# Nanobody design against a lipocalin-like protein

The target is a lipocalin-like domain-containing protein from a Bacteroidales bacterium.

Target sequence: MNPFTKLIFLCSILAIMASSCDDEPIETDPAKAILGKWILIEMRGMGTIKIKPNGSYIEYLKDGIMRRYDALDKEMKYTIYYFADSTLNVRIAYFEEDGTELWQKYLFKFSDKNSILTTDMSPWADAMFDVFVEKRIE

Starting nanobody, numbered sequentially like the target: QVQLVESGGGLVQAGGSLRLSCAASGSDGSLYFMGWYRQAPGKQRDFLAVILVGGETNYADSVKGRFTISRDNAKNTAYLQMNSLKVEDTAVYYCAASEEPHSSIIYWGQGTQVTVSS

Predicted starting complex, target first:
């Protein structure tokens, strides 16, 4: 069996085990899967709120940079993020006086072929809303 | 820093109405959400209502149909219209707000007393 035939045969086996060989692979690295623009569509906590699109978005960029566009105030704000173990970590405040930083941890789950991101800060925060559902926009 | 000041509390007869206001200052822009909680003596703080900057709302089941939350984004002010008040609505009412949807940083007012007498 030559190397080319072995490669074709292996792809067929992987397609059976992975359920598809003719589809693009689903990214499994969270640091790559999160890249791009997302809109908030739902918040959960003290009830569930469906959120109407208004032009606001979150964008996760390479190298641990993220930004939020607020369409109402027409402002872009930047911060940093990272993944550690099973958590997404986002810097939510920076105090220039003494360099103190506040970080928020989230459990996270990608679903619907990485087009839906659900984050959950309830293990670490006592807030009115602690679960956020975001949809990828292209 | 963001500061929240509640007003409009007081003494009211059962079946009556009150309108609470929560004026925010010190924000660089619109607050993403504003909401109301209450706490009766010896009880946990209970969620009542929330309004997002886009106008979306949610209510606790215990106040649906009696309480209405609204906001004036230009004034960074939220309102709670409370109708058909019951003695069980007696509590300190707190305004809460956040600048961003995903932030655990919540600003709280000092509270305003509402007393409903029978």
């Amino acid at each position: 069996m030559n190397p080319f035939t072995k490669l074709i045969f292996l792809c067929s086996i992987l397609a059976i085990m992975a359920s598809s060989c003719d589809d693009e692979p689903i990214e499994t690295d969270p640091a790559k899967a999160i890249l791009g623009k997302w809109i908030l569509i739902e918040m959960r906590g003290m009830g569930t709120i469906k959120i109407k699109p208004n032009g606001s978005y979150i964008e996760y960029l390479k190298d641990g940079i993220m930004r939020r566009y607020d369409a109402l105030d027409k402002e872009m704000k930047y911060t940093i993020y990272y993944f550690a173990d099973s958590t997404l970590n986002v810097r939510i405040a920076y105090f220039e006086e003494d360099g103190t930083e506040l970080w928020q941890k989230y459990l996270f789950k990608f679903s619907d072929k990485n087009s839906i991101l659900t984050t959950d800060m309830s293990p670490w925060a006592d807030a009115m809303f602690d679960v956020f559902v975001e949809k990828r926009i292209e | 820093q963001v500061q929240l000041v509640e007003s409009g509390g007081g003494l009211v007869q059962a079946g009556g109405s009150l309108r609470l206001s929560c004026a925010a200052s010190g924000s660089d822009g619109s607050l993403y959400f504003m909401g109301w909680y209450r706490q009766a003596p010896g009880k946990q703080r209970d969620f009542l209502a929330v309004i997002l900057v886009g106008g979306e709302t949610n209510y606790a089941d215990s106040v649906k149909g009696r309480f209405t939350i609204s906001r004036d984004n230009a004034k960074n002010t939220a309102y709670l219209q409370m109708n058909s008040l019951k003695v069980e609505d007696t509590a300190v009412y707190y305004c809460a707000a956040s600048e961003e949807p995903h932030s655990s940083i919540i600003y709280w007012g000092q509270g305003t007393q509402v007393t409903v007498s029978s």

All structures and binding outcomes here are computational predictions, not measurements.

## S103→T

The binder's S103, in CDR3, only grazes the target's I92 and M121. What does an extra methyl group do here?

The design ranks about the same, so the starting sequence remains the template, the best design so far. Threonine also brushes target Y106 and A127, while binder S104 loses its packing against M121. Such glancing contacts seem to add little.

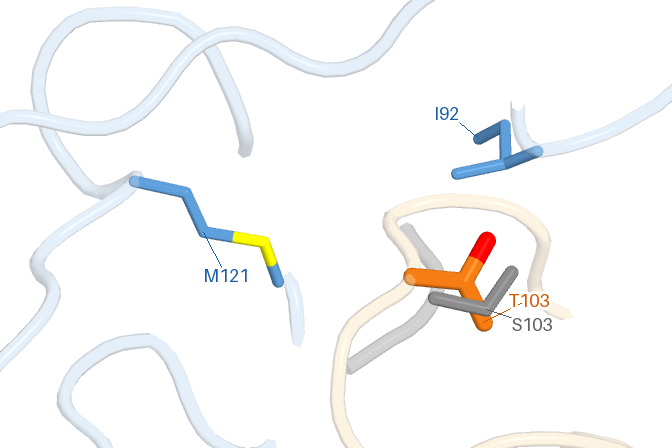
S103→T beside I92 and M121, with the old side chain gray, the new one orange and target residues blue. Throughout, dashed lines are the polar contacts of just the one model drawn; the text goes by what most predictions agree on, which may be fewer bonds.

## D28→T

In CDR1, the binder's D28 has no consistent partner on the target. Does removing its charge matter?

The ranking hardly moves, and D28 stays. Threonine skims target K77, and binder E56 loses contact with target I49. The position is probably peripheral.

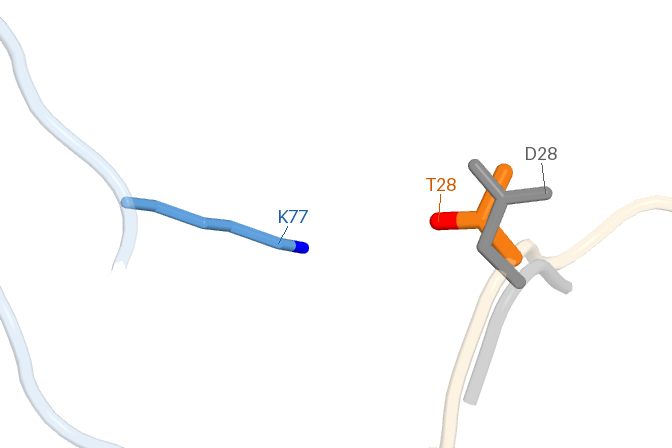
D28→T with target K77.

## V50→M

The binder's V50, in CDR2, rests against target M128 and F129. How does a longer hydrophobic side chain fare?

It is computed to be highly unfavorable and is dropped. No reliable bound arrangement emerges, so there are no new contacts to interpret. Methionine may simply need more room than this spot offers.

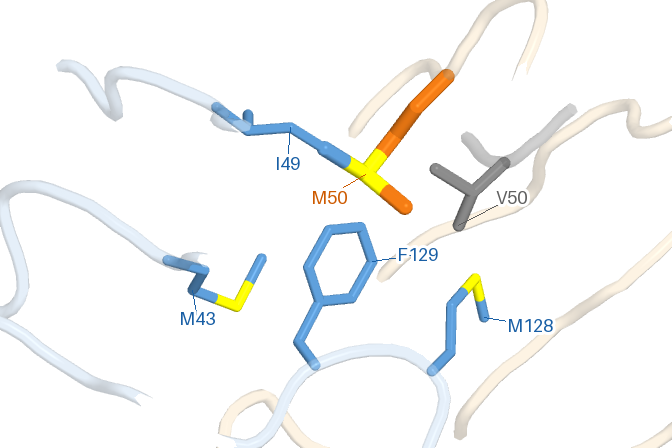
V50→M with target M43, I49, M128 and F129.

## N58→M

Also in CDR2, binder N58 hydrogen-bonds to the backbone of target M46 and lies against I49. What happens if methionine replaces this polar residue?

The design ranks higher and becomes the template. The hydrogen bond is gone, but M58 nestles against target M46, G47, I49 and F129. On this largely nonpolar patch, flexible hydrophobic packing appears to be worth more.

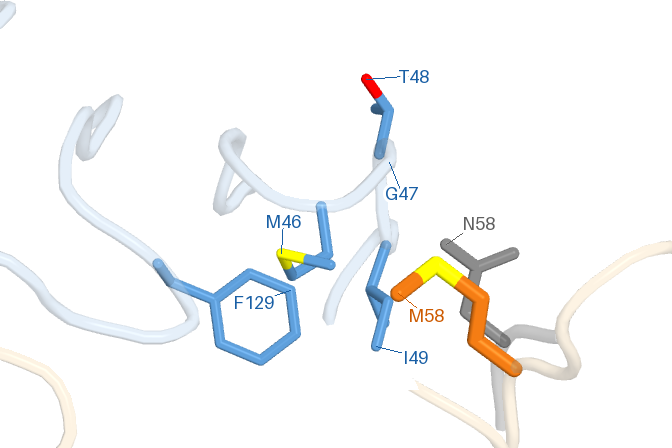
N58→M with target M46, G47, T48, I49 and F129.

## S30→K

The binder's S30, in CDR1, uses its backbone to hydrogen-bond with target D73. What does a positive charge beside that aspartate bring?

The change is computed to be about neutral and is not kept. Lysine preserves the backbone bond and forms a salt bridge with D73, while binder H102 picks up target L40. Water may compete for the charges, leaving little net gain.

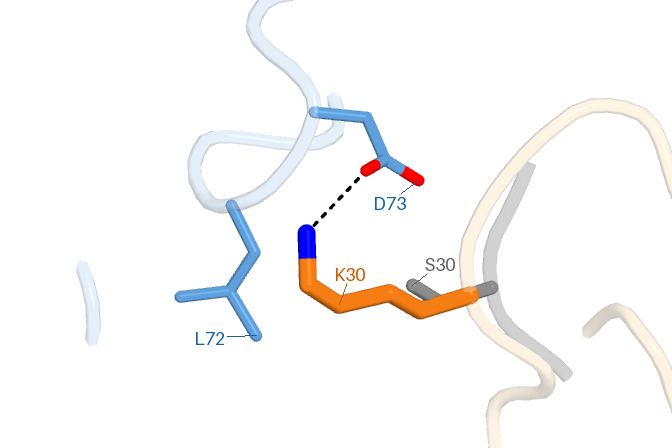
S30→K with target L72 and D73.

## P101→M

In CDR3, binder P101 sits against target L40. Can methionine take over from proline?

This design ranks far lower, so proline stays. Methionine still touches L40 and also reaches target I58, so its contacts do not explain the drop. Proline's ring restricts the backbone and may hold the loop in a useful shape.

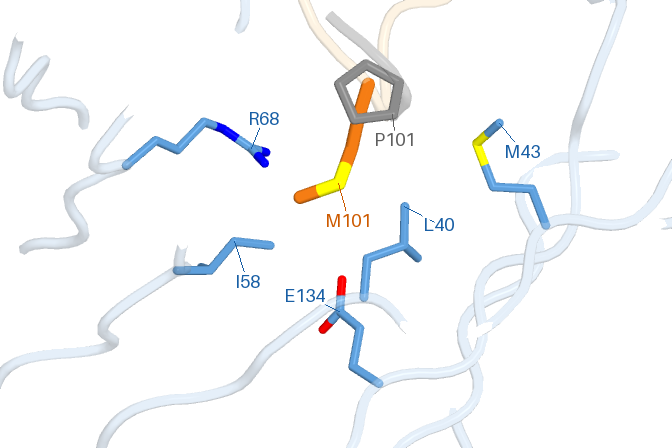
P101→M with target L40, M43, I58, R68 and E134.

## D28→Y

In the current template, binder D28 forms a salt bridge with target K77 but lies near the like-charged E75. How does an uncharged aromatic ring compare?

The two rank about level, and the template stands. Tyrosine finds no lasting partner, though binder H102 gains contact with target L40. Losing an attraction and a repulsion together may cancel out, and the similar result with threonine suggests that little depends on this position.

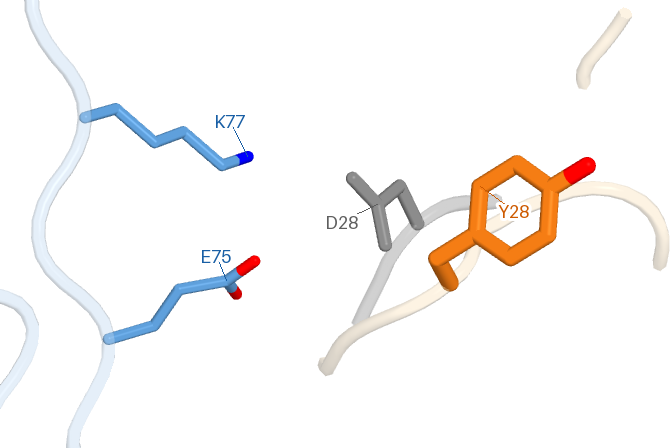
D28→Y with target E75 and K77.

## M58→F

Binder M58 lies against target M46, G47, I49 and F129. Is phenylalanine interchangeable with it?

The swap is computed to be unfavorable, and methionine is retained. The ring keeps M46, G47 and I49 but misses F129. Binder F33 also loses F129, and binder I106 loses target A127, although binder I105 gains target L102. A rigid ring probably fits less well than a flexible chain and shifts the surrounding interface.

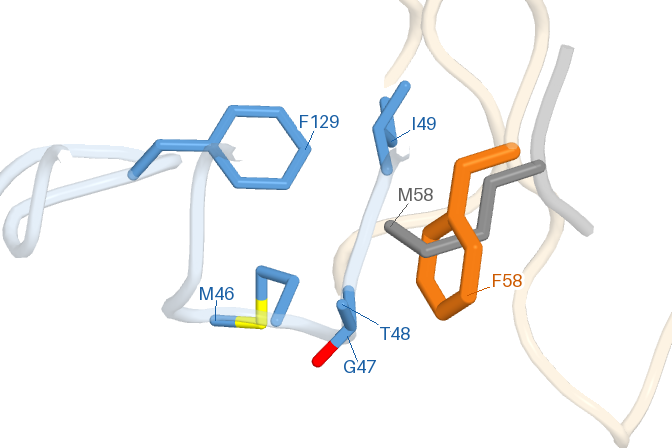
M58→F with target M46, G47, T48, I49 and F129.

## Y32→T

The binder's Y32, in CDR1, leans on target M43. What follows from shrinking it to threonine?

The ranking falls sharply, and the change is discarded. Threonine makes no stable contact with the target, probably because it is too short to fill the space the ring occupied.

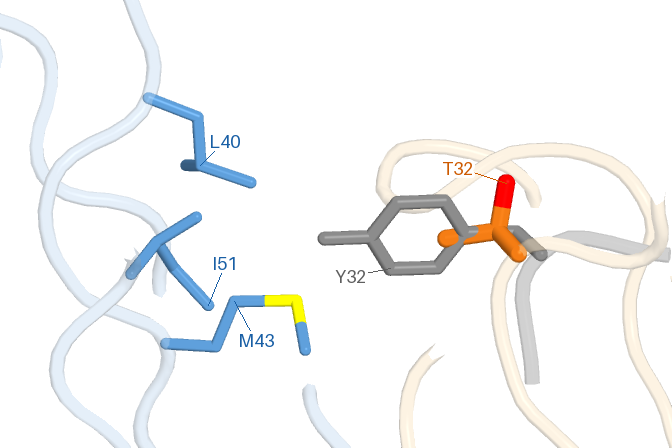
Y32→T with target L40, M43 and I51.

## S104→D

In CDR3, binder S104 hydrogen-bonds to target Q104 and touches M121. How does aspartate, which can also accept hydrogen bonds, do here?

It is computed to be strongly unfavorable, so serine remains. Aspartate contacts target A125 in place of both former partners, and binder I106 loses target A127. A larger, charged group may be hard to accommodate among these mostly nonpolar neighbors.

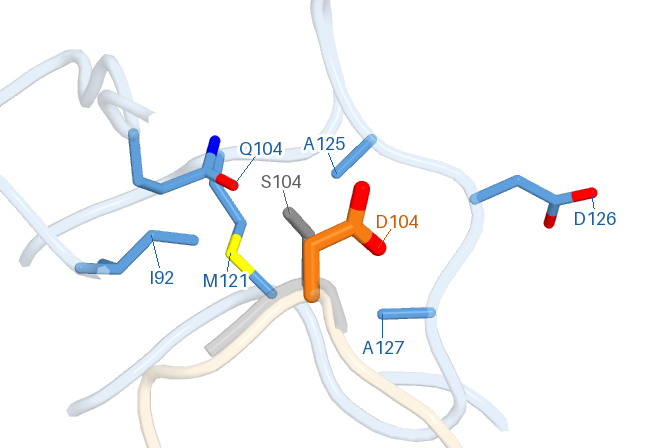
S104→D with target I92, Q104, M121, A125, D126 and A127.

## F33→D

The ring of binder F33, in CDR1, meets target M128 and F129. What about a short, acidic side chain in its place?

The design ranks much as before, and F33 is kept. Aspartate makes only faint contact with either residue, so the contacts do not explain the tolerance. Perhaps other binder residues, such as V50, cover this patch well enough.

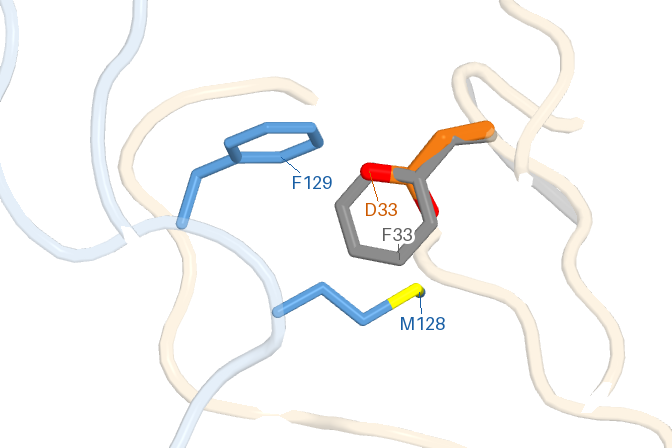
F33→D with target M128 and F129.

## V53→N

The binder's V53, in CDR2, touches target L72. What does a polar amide do in that spot?

This change is computed to be favorable and enters the template. Asparagine keeps the L72 contact and adds a hydrogen bond to target D70. The gain likely comes from engaging a polar partner without giving up the packing.

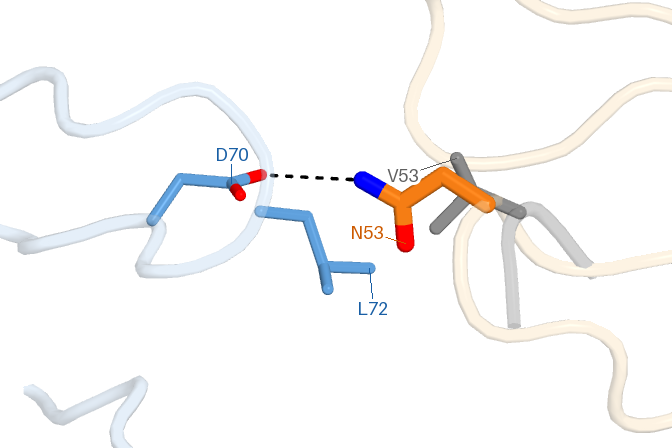
V53→N with target D70 and L72.

## F33→Y

Binder F33 still rests on target M128 and F129. Does adding a hydroxyl to its ring make a difference?

Tyrosine ranks higher and is carried forward. It touches the same residues, while binder D28 loses a backbone hydrogen bond to target K77, so the contacts leave the gain unexplained. Since aspartate was tolerated too, a partly exposed site that welcomes a polar tip is plausible.

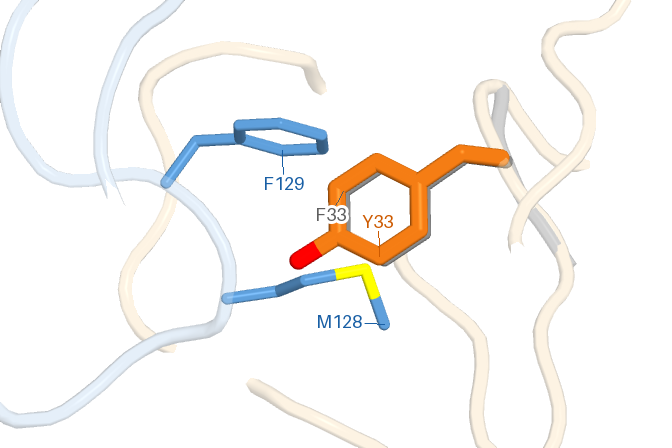
F33→Y with target M128 and F129.

## L52→V

In CDR2, binder L52 spans target M43, I49 and I51. What happens with the shorter valine?

The ranking is essentially unchanged, and leucine stays. Valine reaches only I51, which suggests that the other contacts at this position contribute little.

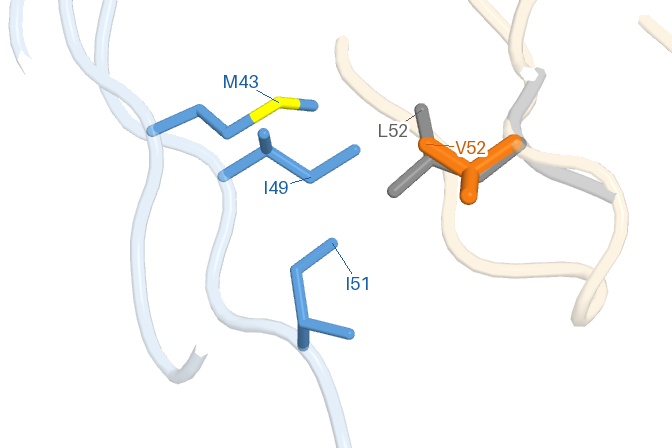
L52→V with target M43, I49 and I51.

## S104→L

Binder S104 still has its hydrogen bond to target Q104 and its contact with M121. How does hydrophobic leucine fare there?

The design ranks much lower and is set aside. Leucine presses against target Q104 and A125 without the hydrogen bond or the M121 contact, and binder M58 loses target M46. With aspartate also ranking far lower, the site seems to need serine's small size, its hydroxyl, or both.

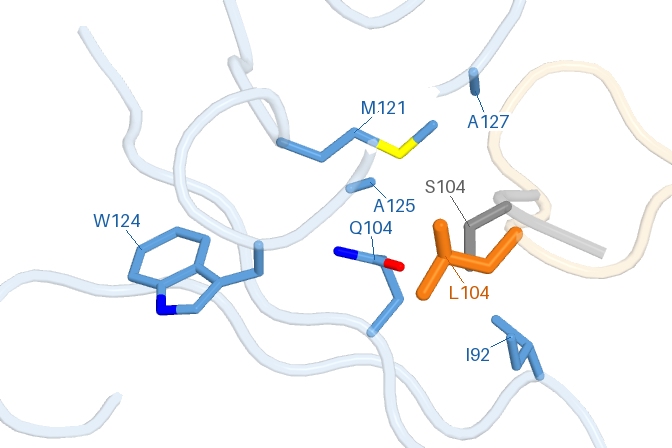
S104→L with target I92, Q104, M121, W124, A125 and A127.

## Y32→E

Binder Y32 continues to lean on target M43. Can glutamate, longer than threonine and charged, stand in for it?

The change is computed to be very unfavorable, and tyrosine remains. Glutamate loses M43 and sits near the like-charged target D70. Binder E56 also loses target I51, while binder D28 regains its backbone bond to target K77. Repulsion may contribute, but threonine fared poorly without it, so the missing ring is the likelier common cause.

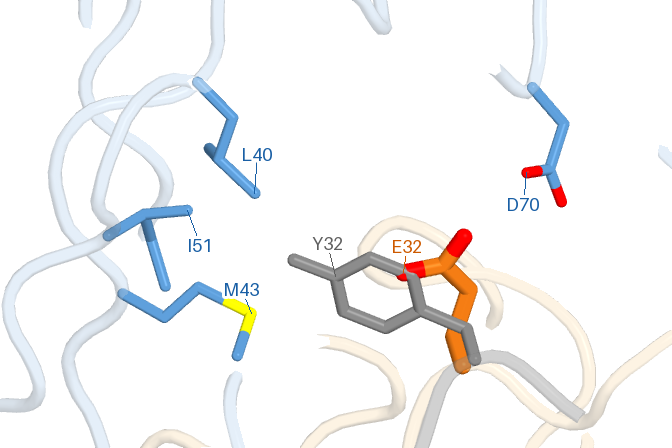
Y32→E with target L40, M43, I51 and D70.

## The resulting design and what the target wants

The best design carries F33→Y + V53→N + N58→M. It ranks far higher than the starting nanobody, and its interface is predicted with confidence.

Final sequence: QVQLVESGGGLVQAGGSLRLSCAASGSDGSLYYMGWYRQAPGKQRDFLAVILNGGETMYADSVKGRFTISRDNAKNTAYLQMNSLKVEDTAVYYCAASEEPHSSIIYWGQGTQVTVSS

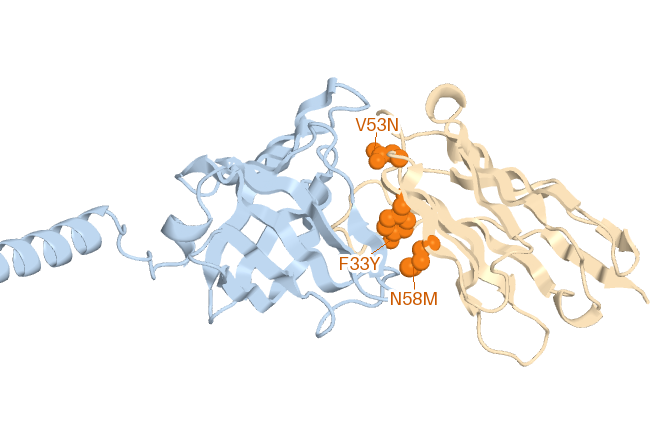
The whole final complex, with the target pale blue, the binder pale orange and the side chains that differ from the start as orange spheres.

The predictions favor a binder that covers the target's nonpolar patches with side chains of the right shape: an aromatic Y32 against target M43, a compact V50 against M128 and F129, and a flexible M58 beside M46, G47 and F129. Binder position 33 is more forgiving, with tyrosine the best of those tried. At binder position 53, an amide suits the target's neighboring D70 and L72.

In CDR3, the predictions favor keeping the rigid P101 against target L40 and the small S104 bonded to Q104. Binder E100 forms a salt bridge with target R68, and binder H102 hydrogen-bonds to R68, Y106 and E134, though neither was varied.

The changes tried at binder positions 28, 30, 52 and 103 make little computed difference, even when they add a salt bridge. What the predictions advise against is removing the ring at binder position 32, enlarging the side chain at 50 or 104, replacing the proline at 101, or putting a rigid ring at 58.